# Nanobody edits against a putative bacterial acetyltransferase

Target, a putative bacterial acetyltransferase (possibly one domain of it): MELLVLDDNDLGLARFKKLRGEALAKAPEAFGASLDDFLNESDQFLRGQIKKESNRFVLAILDENGSDICAMGGFFRRKGKKLEHKGVIWGVYVTPTKRGKGLAAKLMQGLISKVKTDVDVEAIQLTVSEGNEPAIRLYERLGFKAYGREERALRISKEENFVYLDEVMMELRLK

Starting nanobody (VHH): EVQLVESGGGVVQPGGSLRLSCVASRIDFSKSDMAWYRQTPGNQRDWLATILSTGIRIYADSVKGRFTVSRDNAKNTVYLQMNSLRPEDTALYYCRDTTSDYWGQGTLVTVSS

Predicted structure:
């Protein structure tokens, strides 16, 4: 299985928009961003989410036809002198038809390796829905440890009401 | 201490192919992540591809489809197969053990007609 670092060119943007849009539509509970906000973002803003020197990048897995991506995950270094020793993995998603094949694990291994190689951070942080036991177990196997829990981390509209989701905050120490 | 020795560089015509090798010593190669970079004069080294100890391969978008990274753990060797070479691929090519952060001396690839 091969991974690809997306460029912020037209092809990379199209791939990112397609899979990220799918993720926000099909699994809104897994992400803080909303589909509505995403659909209203400019292309320039979205290109900046894909790549910013060594501080931000997106890894992806191409599907069998080689034109679309079927899995992705991003990384960004936290901004600010007091925070820049840490980074964040975000947006990990595998399209439903490709689940159960270890793609999330491969993606995470690639993200961690790339960060160790190219980014001067001491730790990688992520958040995950408390109910997402498979993801939590995967992250634990990769060496992430929970350090906190955020109650009511997400508020999602459902059937004329709001549903709140708790998140687990996890960290992998590199140094 | 770790030693990395690249070989296989040379002069090739546009559209041609080359296979670079990097032989590692004094490391637990089967547990090392290995990467290829290239550098043109006056520029920073550009990352091209990484192969993890698990066999997972990661590529820069600019070389995906033309370059293939592979490894042979029995020979402590990582390879870069470069196809459809262009004049823009002319550079000094380096391997790197990203686990121990050691670099080779580089091998020169020149693509010209």
């Amino acid at each position: 299985m091969e991974l690809l670092v997306l460029d912020d060119n037209d092809l990379g943007l199209a791939r990112f928009k397609k899979l990220r849009g799918e993720a926000l539509a099909k699994a809104p509970e897994a992400f803080g961003a909303s589909l509505d906000d995403f659909l209203n973002e400019s292309d320039q803003f979205l290109r900046g989410q894909i790549k910013k020197e060594s501080n931000r990048f997106v890894l992806a897995i191409l599907d069998e036809n080689g034109s679309d991506i079927c899995a992705m995950g991003g990384f960004f270094r936290r901004k600010g002198k007091k925070l820049e020793h840490k980074g964040v993995i975000w947006g990990v998603y595998v399209t439903p038809t490709k689940r159960g094949k270890g793609l999330a694990a491969k993606l995470m291994q690639g993200l961690i390796s790339k960060v160790k190689t190219d980014v001067d951070v001491e730790a990688i942080q992520l958040t995950v829905s408390e109910g997402n036991e498979p993801a939590i177990r995967l992250y634990e196997r990769l060496g992430f440890k929970a350090y906190g829990r955020e109650e009511r981390a997400l508020r999602i509209s459902k059937e004329e009401n709001f549903v709140y989701l708790d998140e687990v905050m996890m960290e992998l120490r590199l140094k | 201490e770790v030693q990395l020795v690249e070989s296989g560089g040379g002069v090739v015509q546009p559209g041609g192919s080359l296979r670079l090798s990097c032989v590692a010593s004094r490391i637990d190669f089967s547990k090392s992540d290995m990467a290829w970079y290239r550098q043109t004069p006056g520029n920073q080294r550009d990352w091209l591809a990484t192969i993890l100890s698990t066999g997972i391969r990661i590529y820069a978008d600019s070389v995906k489809g033309r370059f293939t990274v592979s490894r042979d753990n029995a020979k402590n060797t990582v390879y870069l197969q470069m196809n459809s070479l262009r004049p823009e691929d002319t550079a000094l090519y380096y391997c790197r053990d990203t686990t121990s952060d050691y670099w080779g001396q580089g091998t020169l690839v020149t693509v010209s007609s």

Residues are numbered sequentially along each chain, not by an antibody scheme. All structures and effects on binding here are estimates from structure prediction, and none has been measured.

The site on the target spans a strand near the N-terminus (Leu3 to Val5, flanked by Glu2 and Asp7) and a helix face running from Lys106 to Asp118, with the loop after it. In the starting model, the nanobody's Arg57 and Tyr59 pair with the target strand through backbone hydrogen bonds, while its Arg57 and Lys64 form salt bridges with target Glu2. Its Trp47, Leu52, Ile56 and Ile58 lie against the strand and helix. Nanobody Asp33 hydrogen-bonds to target Ser113, and nanobody Thr98 rests on target Thr117.

Each mutant is built on the incumbent, the best design so far, and compared with it. Below, residues belong to the nanobody unless marked as the target's.

Mutant 1. Ser32Arg + Thr98Leu + Ser100Asn makes the modelled interaction much weaker. Ser32 in CDR1 and Ser100 in CDR3 have no steady contact in the incumbent, whereas Thr98, also in CDR3, rests on target Thr117. The mutant has no reliable placement on the target. Replacing a small polar side chain with leucine may disturb the fit at the helix end, but the other two edits could also be responsible.

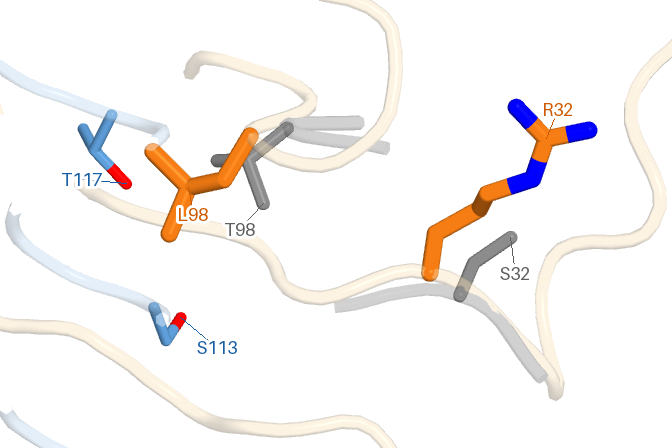
Thr98Leu and Ser32Arg near target Ser113 and Thr117, with old side chains in gray, new ones in orange and target residues in blue. The close-ups each come from a single predicted structure, whose polar contacts are dashed; the description keeps to bonds found in a majority of the models.

Mutant 2. Arg57Lys + Ile58Val + Arg96Gln is strongly disfavored by the calculation. In the incumbent's CDR2, Arg57 pairs with target Glu2 and the backbone of target Leu3, and Ile58 fills the space by target Leu3 and Gly110. Arg96 in CDR3 only grazes target Thr117 and Asp118. No dependable complex emerges. Lysine keeps the charge and valine the hydrophobic character, but both are shorter, so lost reach may contribute, as may the charge removed at 96.

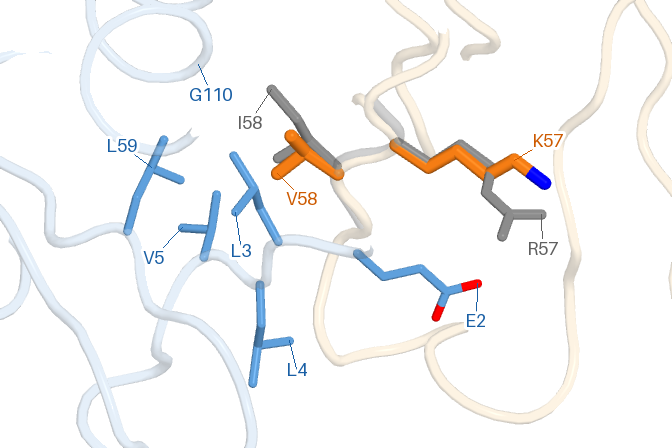
Ile58Val and Arg57Lys, overlaid on the earlier design's pose, with target Glu2, Leu3, Leu4, Val5, Leu59 and Gly110.

Mutant 3. Thr50Gln + Arg57Tyr + Arg96Ser comes out far behind in the prediction. Thr50 in CDR2 brushes target Ser113, and glutamine would need more room there. The other edits remove two positive charges, one facing target Glu2 and one near target Asp118. The mutant's position is too uncertain to read new contacts from, and these possible causes cannot be separated.

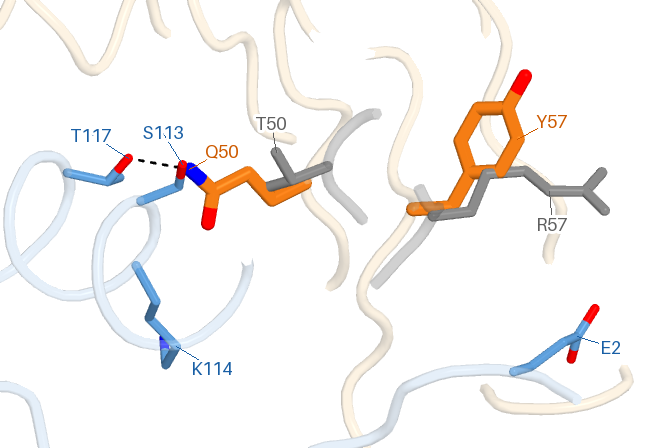
Arg57Tyr and Thr50Gln with target Glu2, Ser113, Lys114 and Thr117.

Mutant 4. With Leu52Trp + Arg57Ile + Thr98Tyr, the modelled interaction gets far weaker. Leu52 in CDR2 sits against target Gln109 and Ser113, and Thr98 against target Thr117, so two large rings are introduced where the helix is already close. Isoleucine at 57 also cannot pair with the charge of target Glu2. Crowding and altered charge are both plausible reasons why no settled pose is found.

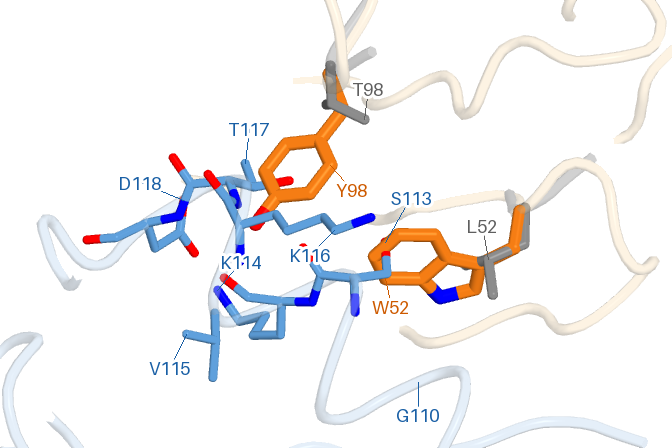
Leu52Trp and Thr98Tyr, overlaid on the earlier design's pose, beside target Gly110 and Ser113 through Asp118.

Mutant 5. Arg57Tyr alone is heavily disfavored by the calculation. A long, flexible cation that reaches target Glu2 becomes a rigid, neutral ring, and the model can no longer place the nanobody with confidence. Tyrosine could in principle make the same backbone bond to target Leu3, so the side chain appears to matter, through its charge or its shape. This edit is enough to account for the result of mutant 3, though its partners there may also be harmful.

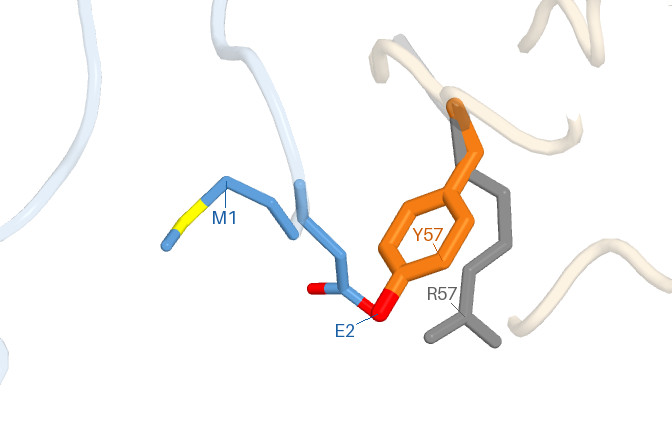
Arg57Tyr, overlaid on the earlier design's pose, near target Met1 and Glu2.

Mutant 6. Thr98Val comes out behind in the prediction. Valine has nearly the shape of threonine, with a methyl in place of the hydroxyl, yet the pose becomes uncertain. The incumbent's Thr98 simply leans on target Thr117, so the contacts do not explain the loss. The hydroxyl may suit this polar edge or help shape CDR3.

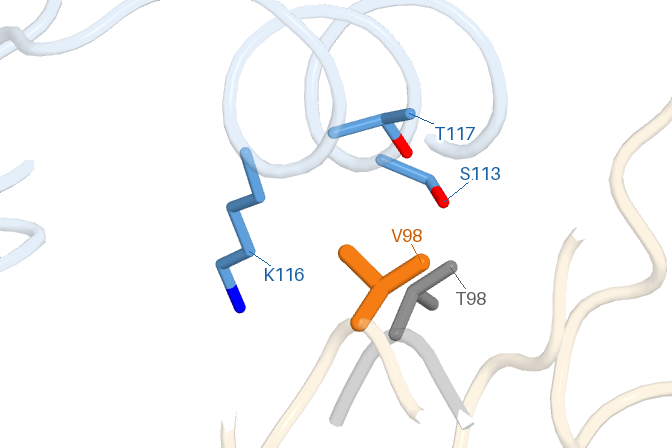
Thr98Val with target Ser113, Lys116 and Thr117.

Mutant 7. Ile56Tyr leaves the modelled interaction much weaker. Ile56 in CDR2 lies between the target's strand and helix, touching its Leu3, Lys106 and Gln109. With tyrosine there is no trustworthy pose. A compact aliphatic side chain presumably fits this junction better than a long ring with a polar tip.

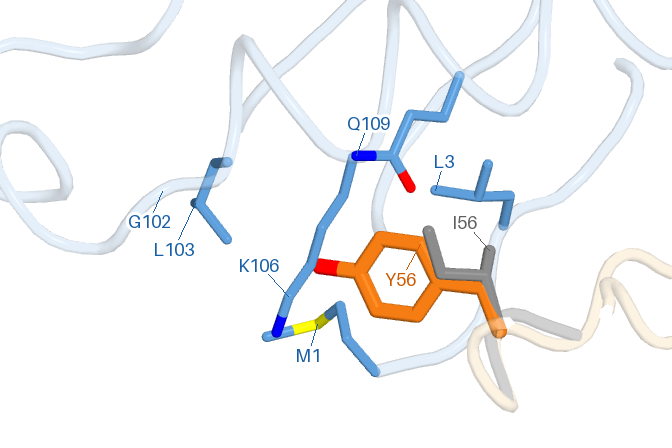
Ile56Tyr, overlaid on the earlier design's pose, among target Met1, Leu3, Gly102, Leu103, Lys106 and Gln109.

Mutant 8. The calculation strongly disfavors Arg57Thr. Threonine is generally comfortable in a strand, but it is short and neutral and cannot reproduce arginine's salt bridge to target Glu2. Again no clear pose forms. Since a small replacement fares as poorly as a large one, bulk alone is unlikely to be the problem at 57.

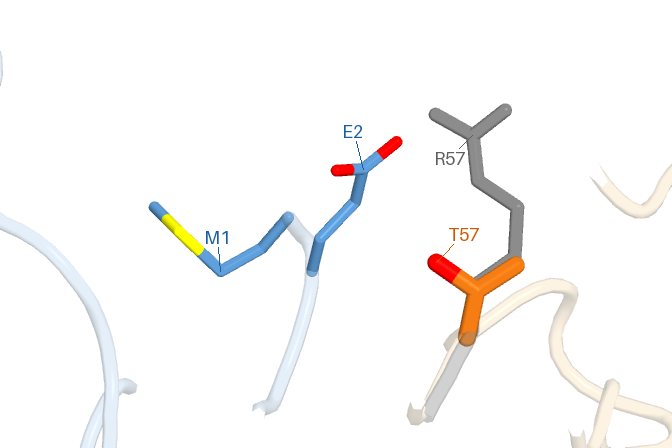
Arg57Thr, overlaid on the earlier design's pose, near target Met1 and Glu2.

Mutant 9. Tyr59Leu comes out about level in the prediction, and the incumbent stays. Like tyrosine, leucine at this CDR2 position lies against target Glu2 and makes backbone hydrogen bonds with target Leu3 and Val5. The position seems to contribute largely through its main chain, so the ring and hydroxyl are dispensable here.

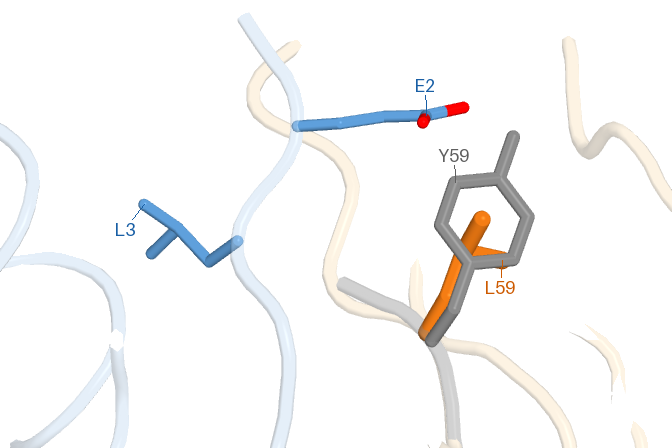
Tyr59Leu beside target Glu2 and Leu3.

Mutant 10. Asp33Asn + Tyr59Phe + Arg96Asn makes the modelled interaction far weaker, with no credible pose. Asp33 in CDR1 hydrogen-bonds to target Ser113, and neutral asparagine is usually a poorer acceptor. Position 96 loses its charge near target Asp118. Phenylalanine at 59 removes only a hydroxyl that mutant 9 does without, which points tentatively to the other two edits.

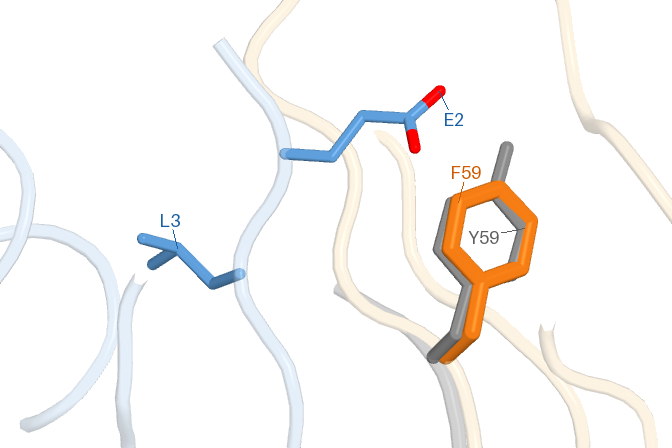
Tyr59Phe, overlaid on the earlier design's pose, beside target Glu2 and Leu3.

Mutant 11. Arg96Lys is favored by the calculation and becomes the incumbent. Arginine grazes target Thr117 and Asp118, and lysine grazes only the former, so the gains lie elsewhere. Framework Tyr37 now hydrogen-bonds to the backbone of target Thr117, framework Asp61 makes a backbone bond with target Val5, and Thr98 reaches target Lys116. The slimmer cation may let the nanobody settle closer while keeping a positive charge near the helix end.

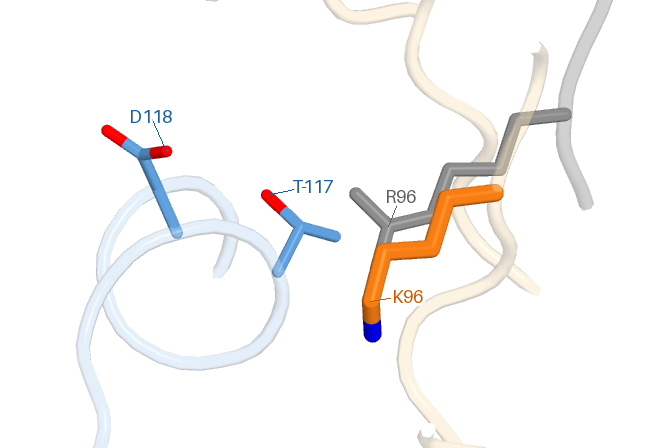
Arg96Lys with target Thr117 and Asp118.

Mutant 12. Thr54Val + Gly55Ala + Tyr59Leu falls far behind the new incumbent in the prediction. In the CDR2 turn, Thr54 lightly touches target Gln109 and Gly55 lightly touches target Met1. The mutant yields no reliable complex. Tyr59Leu was neutral on the starting design, so suspicion falls on the turn, where valine removes a hydroxyl and alanine restricts the backbone. Neither edit is tested alone.

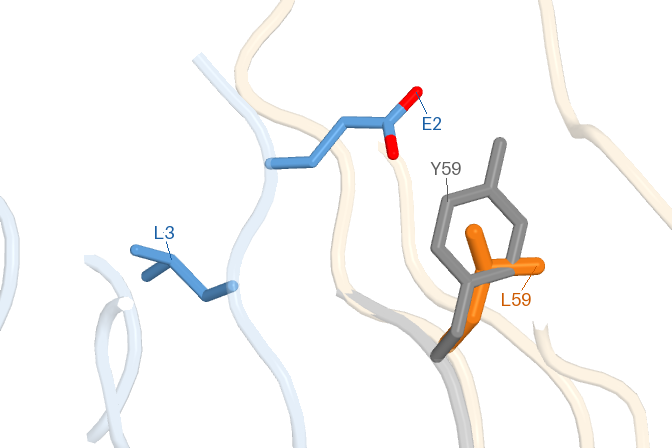
Tyr59Leu, overlaid on the earlier design's pose, with target Glu2 and Leu3.

Mutant 13. Under Asp33Glu the modelled interaction weakens sharply, and the pose is no longer well defined. Glutamate keeps the negative charge but carries it one methylene further out. The hydrogen bond to target Ser113 probably depends on aspartate's short reach, so matching the charge is not enough.

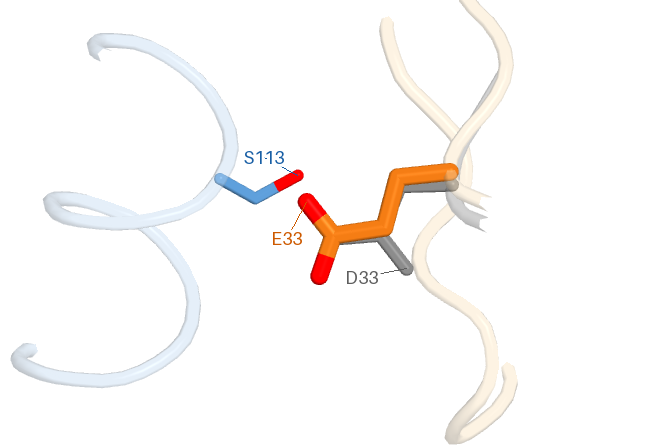
Asp33Glu, overlaid on the earlier design's pose, next to target Ser113.

Mutant 14. Leu52Asn + Gly55Phe + Asp97Phe comes out ahead in the prediction and becomes the incumbent, retaining Lys96. Asn52 exchanges leucine's packing against target Gln109 and Ser113 for a hydrogen bond to that serine, a sensible match for a polar patch of helix. Phe55 has no steady contact, and Phe97 in CDR3 only skims target Thr117, as aspartate did. Elsewhere, Lys96 gains a hydrogen bond to the backbone of target Thr117, Thr99 meets target Val119, and Lys64 lies against target Glu2.

Arg57 meanwhile loses its packing and salt bridge with target Glu2 and a backbone bond to target Met1. That salt bridge is therefore not required in this background, and may not be the whole explanation for the earlier losses at 57. No single edit can be credited with the gain. Phe55 does show that the turn can do without glycine, which makes Thr54Val the likelier problem in mutant 12.

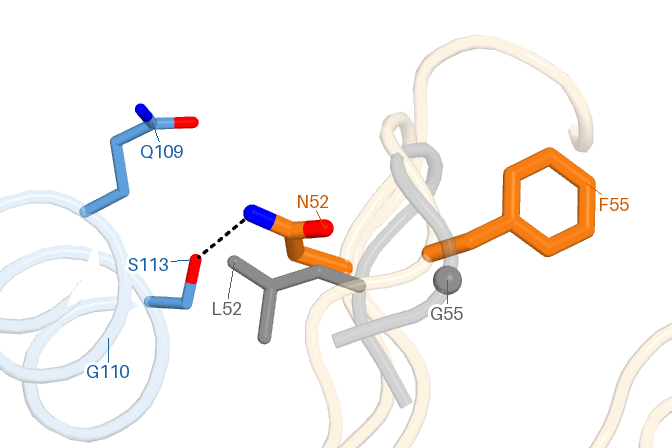
Leu52Asn and Gly55Phe with target Gln109, Gly110 and Ser113.

Mutant 15. Ile56Gln is strongly disfavored by the calculation. Glutamine keeps isoleucine's contacts with target Leu3 and Gln109 and adds hydrogen bonds to the backbone of target Lys106 and Gly110, so the contacts alone do not explain the result. Burying an amide beside target Leu3 may cost more than those bonds return, since helix backbone groups usually have partners already. Together with mutant 7, this suggests that 56 needs a compact, nonpolar side chain.

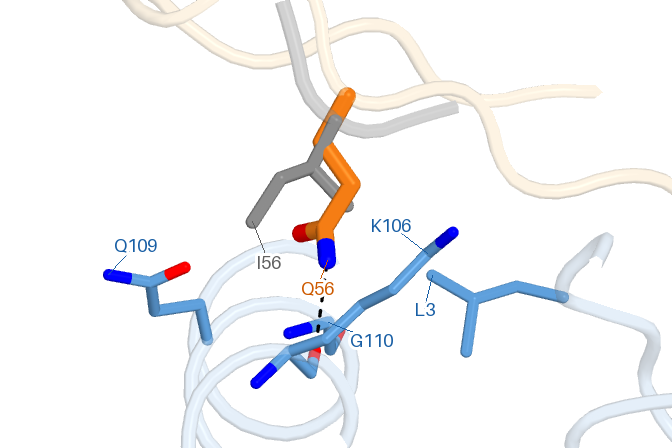
Ile56Gln among target Leu3, Lys106, Gln109 and Gly110.

Mutant 16. Asn52Tyr makes the modelled interaction much weaker. The short amide that hydrogen-bonds to target Ser113 gives way to a large ring, and no convincing pose remains. Leucine and asparagine both fit here, while tyrosine and the tryptophan of mutant 4 appear only in disfavored designs, which suggests a size limit against the helix.

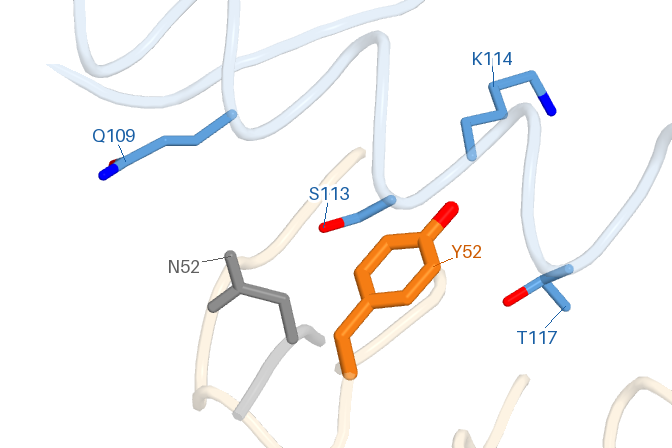
Asn52Tyr with target Gln109, Ser113, Lys114 and Thr117.

The best design overall is mutant 14, which carries Leu52Asn + Gly55Phe + Arg96Lys + Asp97Phe. It comes out far ahead of the start in the prediction, and its interface is modelled with confidence.

Final nanobody: EVQLVESGGGVVQPGGSLRLSCVASRIDFSKSDMAWYRQTPGNQRDWLATINSTFIRIYADSVKGRFTVSRDNAKNTVYLQMNSLRPEDTALYYCKFTTSDYWGQGTLVTVSS

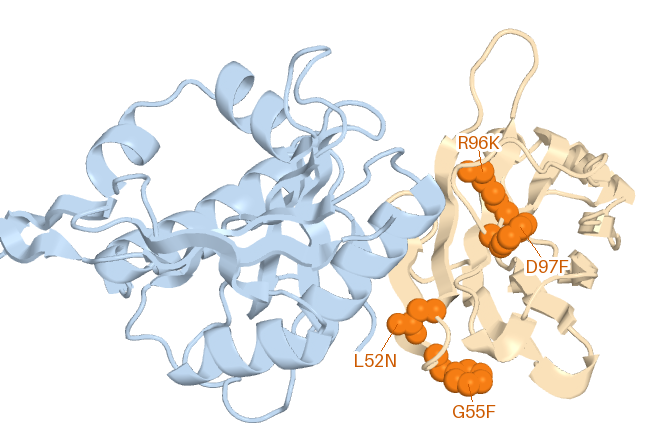
The final complex, with the target in pale blue, the nanobody in pale orange and the side chains that differ from the start as orange spheres.

The predictions favor a binder that pairs with the target's N-terminal strand and covers the neighboring helix. Arg57, Tyr59 and Asp61 make the backbone bonds to target Leu3 and Val5, while Lys64 and Asp61 form salt bridges with target Glu2 and Arg15 respectively. Position 59 accepts leucine, but arginine is best kept at 57. Between strand and helix, the favored design has nonpolar packing from Trp47, Ile56 and Ile58.

Along the helix, the predictions favor short polar side chains: Asp33 and Asn52 bond to target Ser113, Thr50 packs beside it, and Thr54 bonds to target Gln109. At the helix end, Lys96 and Tyr37 bond to the backbone of target Thr117, Tyr37 also bonds to target Asp118, and Thr99 lies along target Thr117 to Asp120. The two phenylalanines come with the best design but have no demonstrated role of their own. The calculations argue against large rings at 52 and 56, a polar amide at 56, a longer acid at 33, tyrosine or threonine at 57, and valine at 98.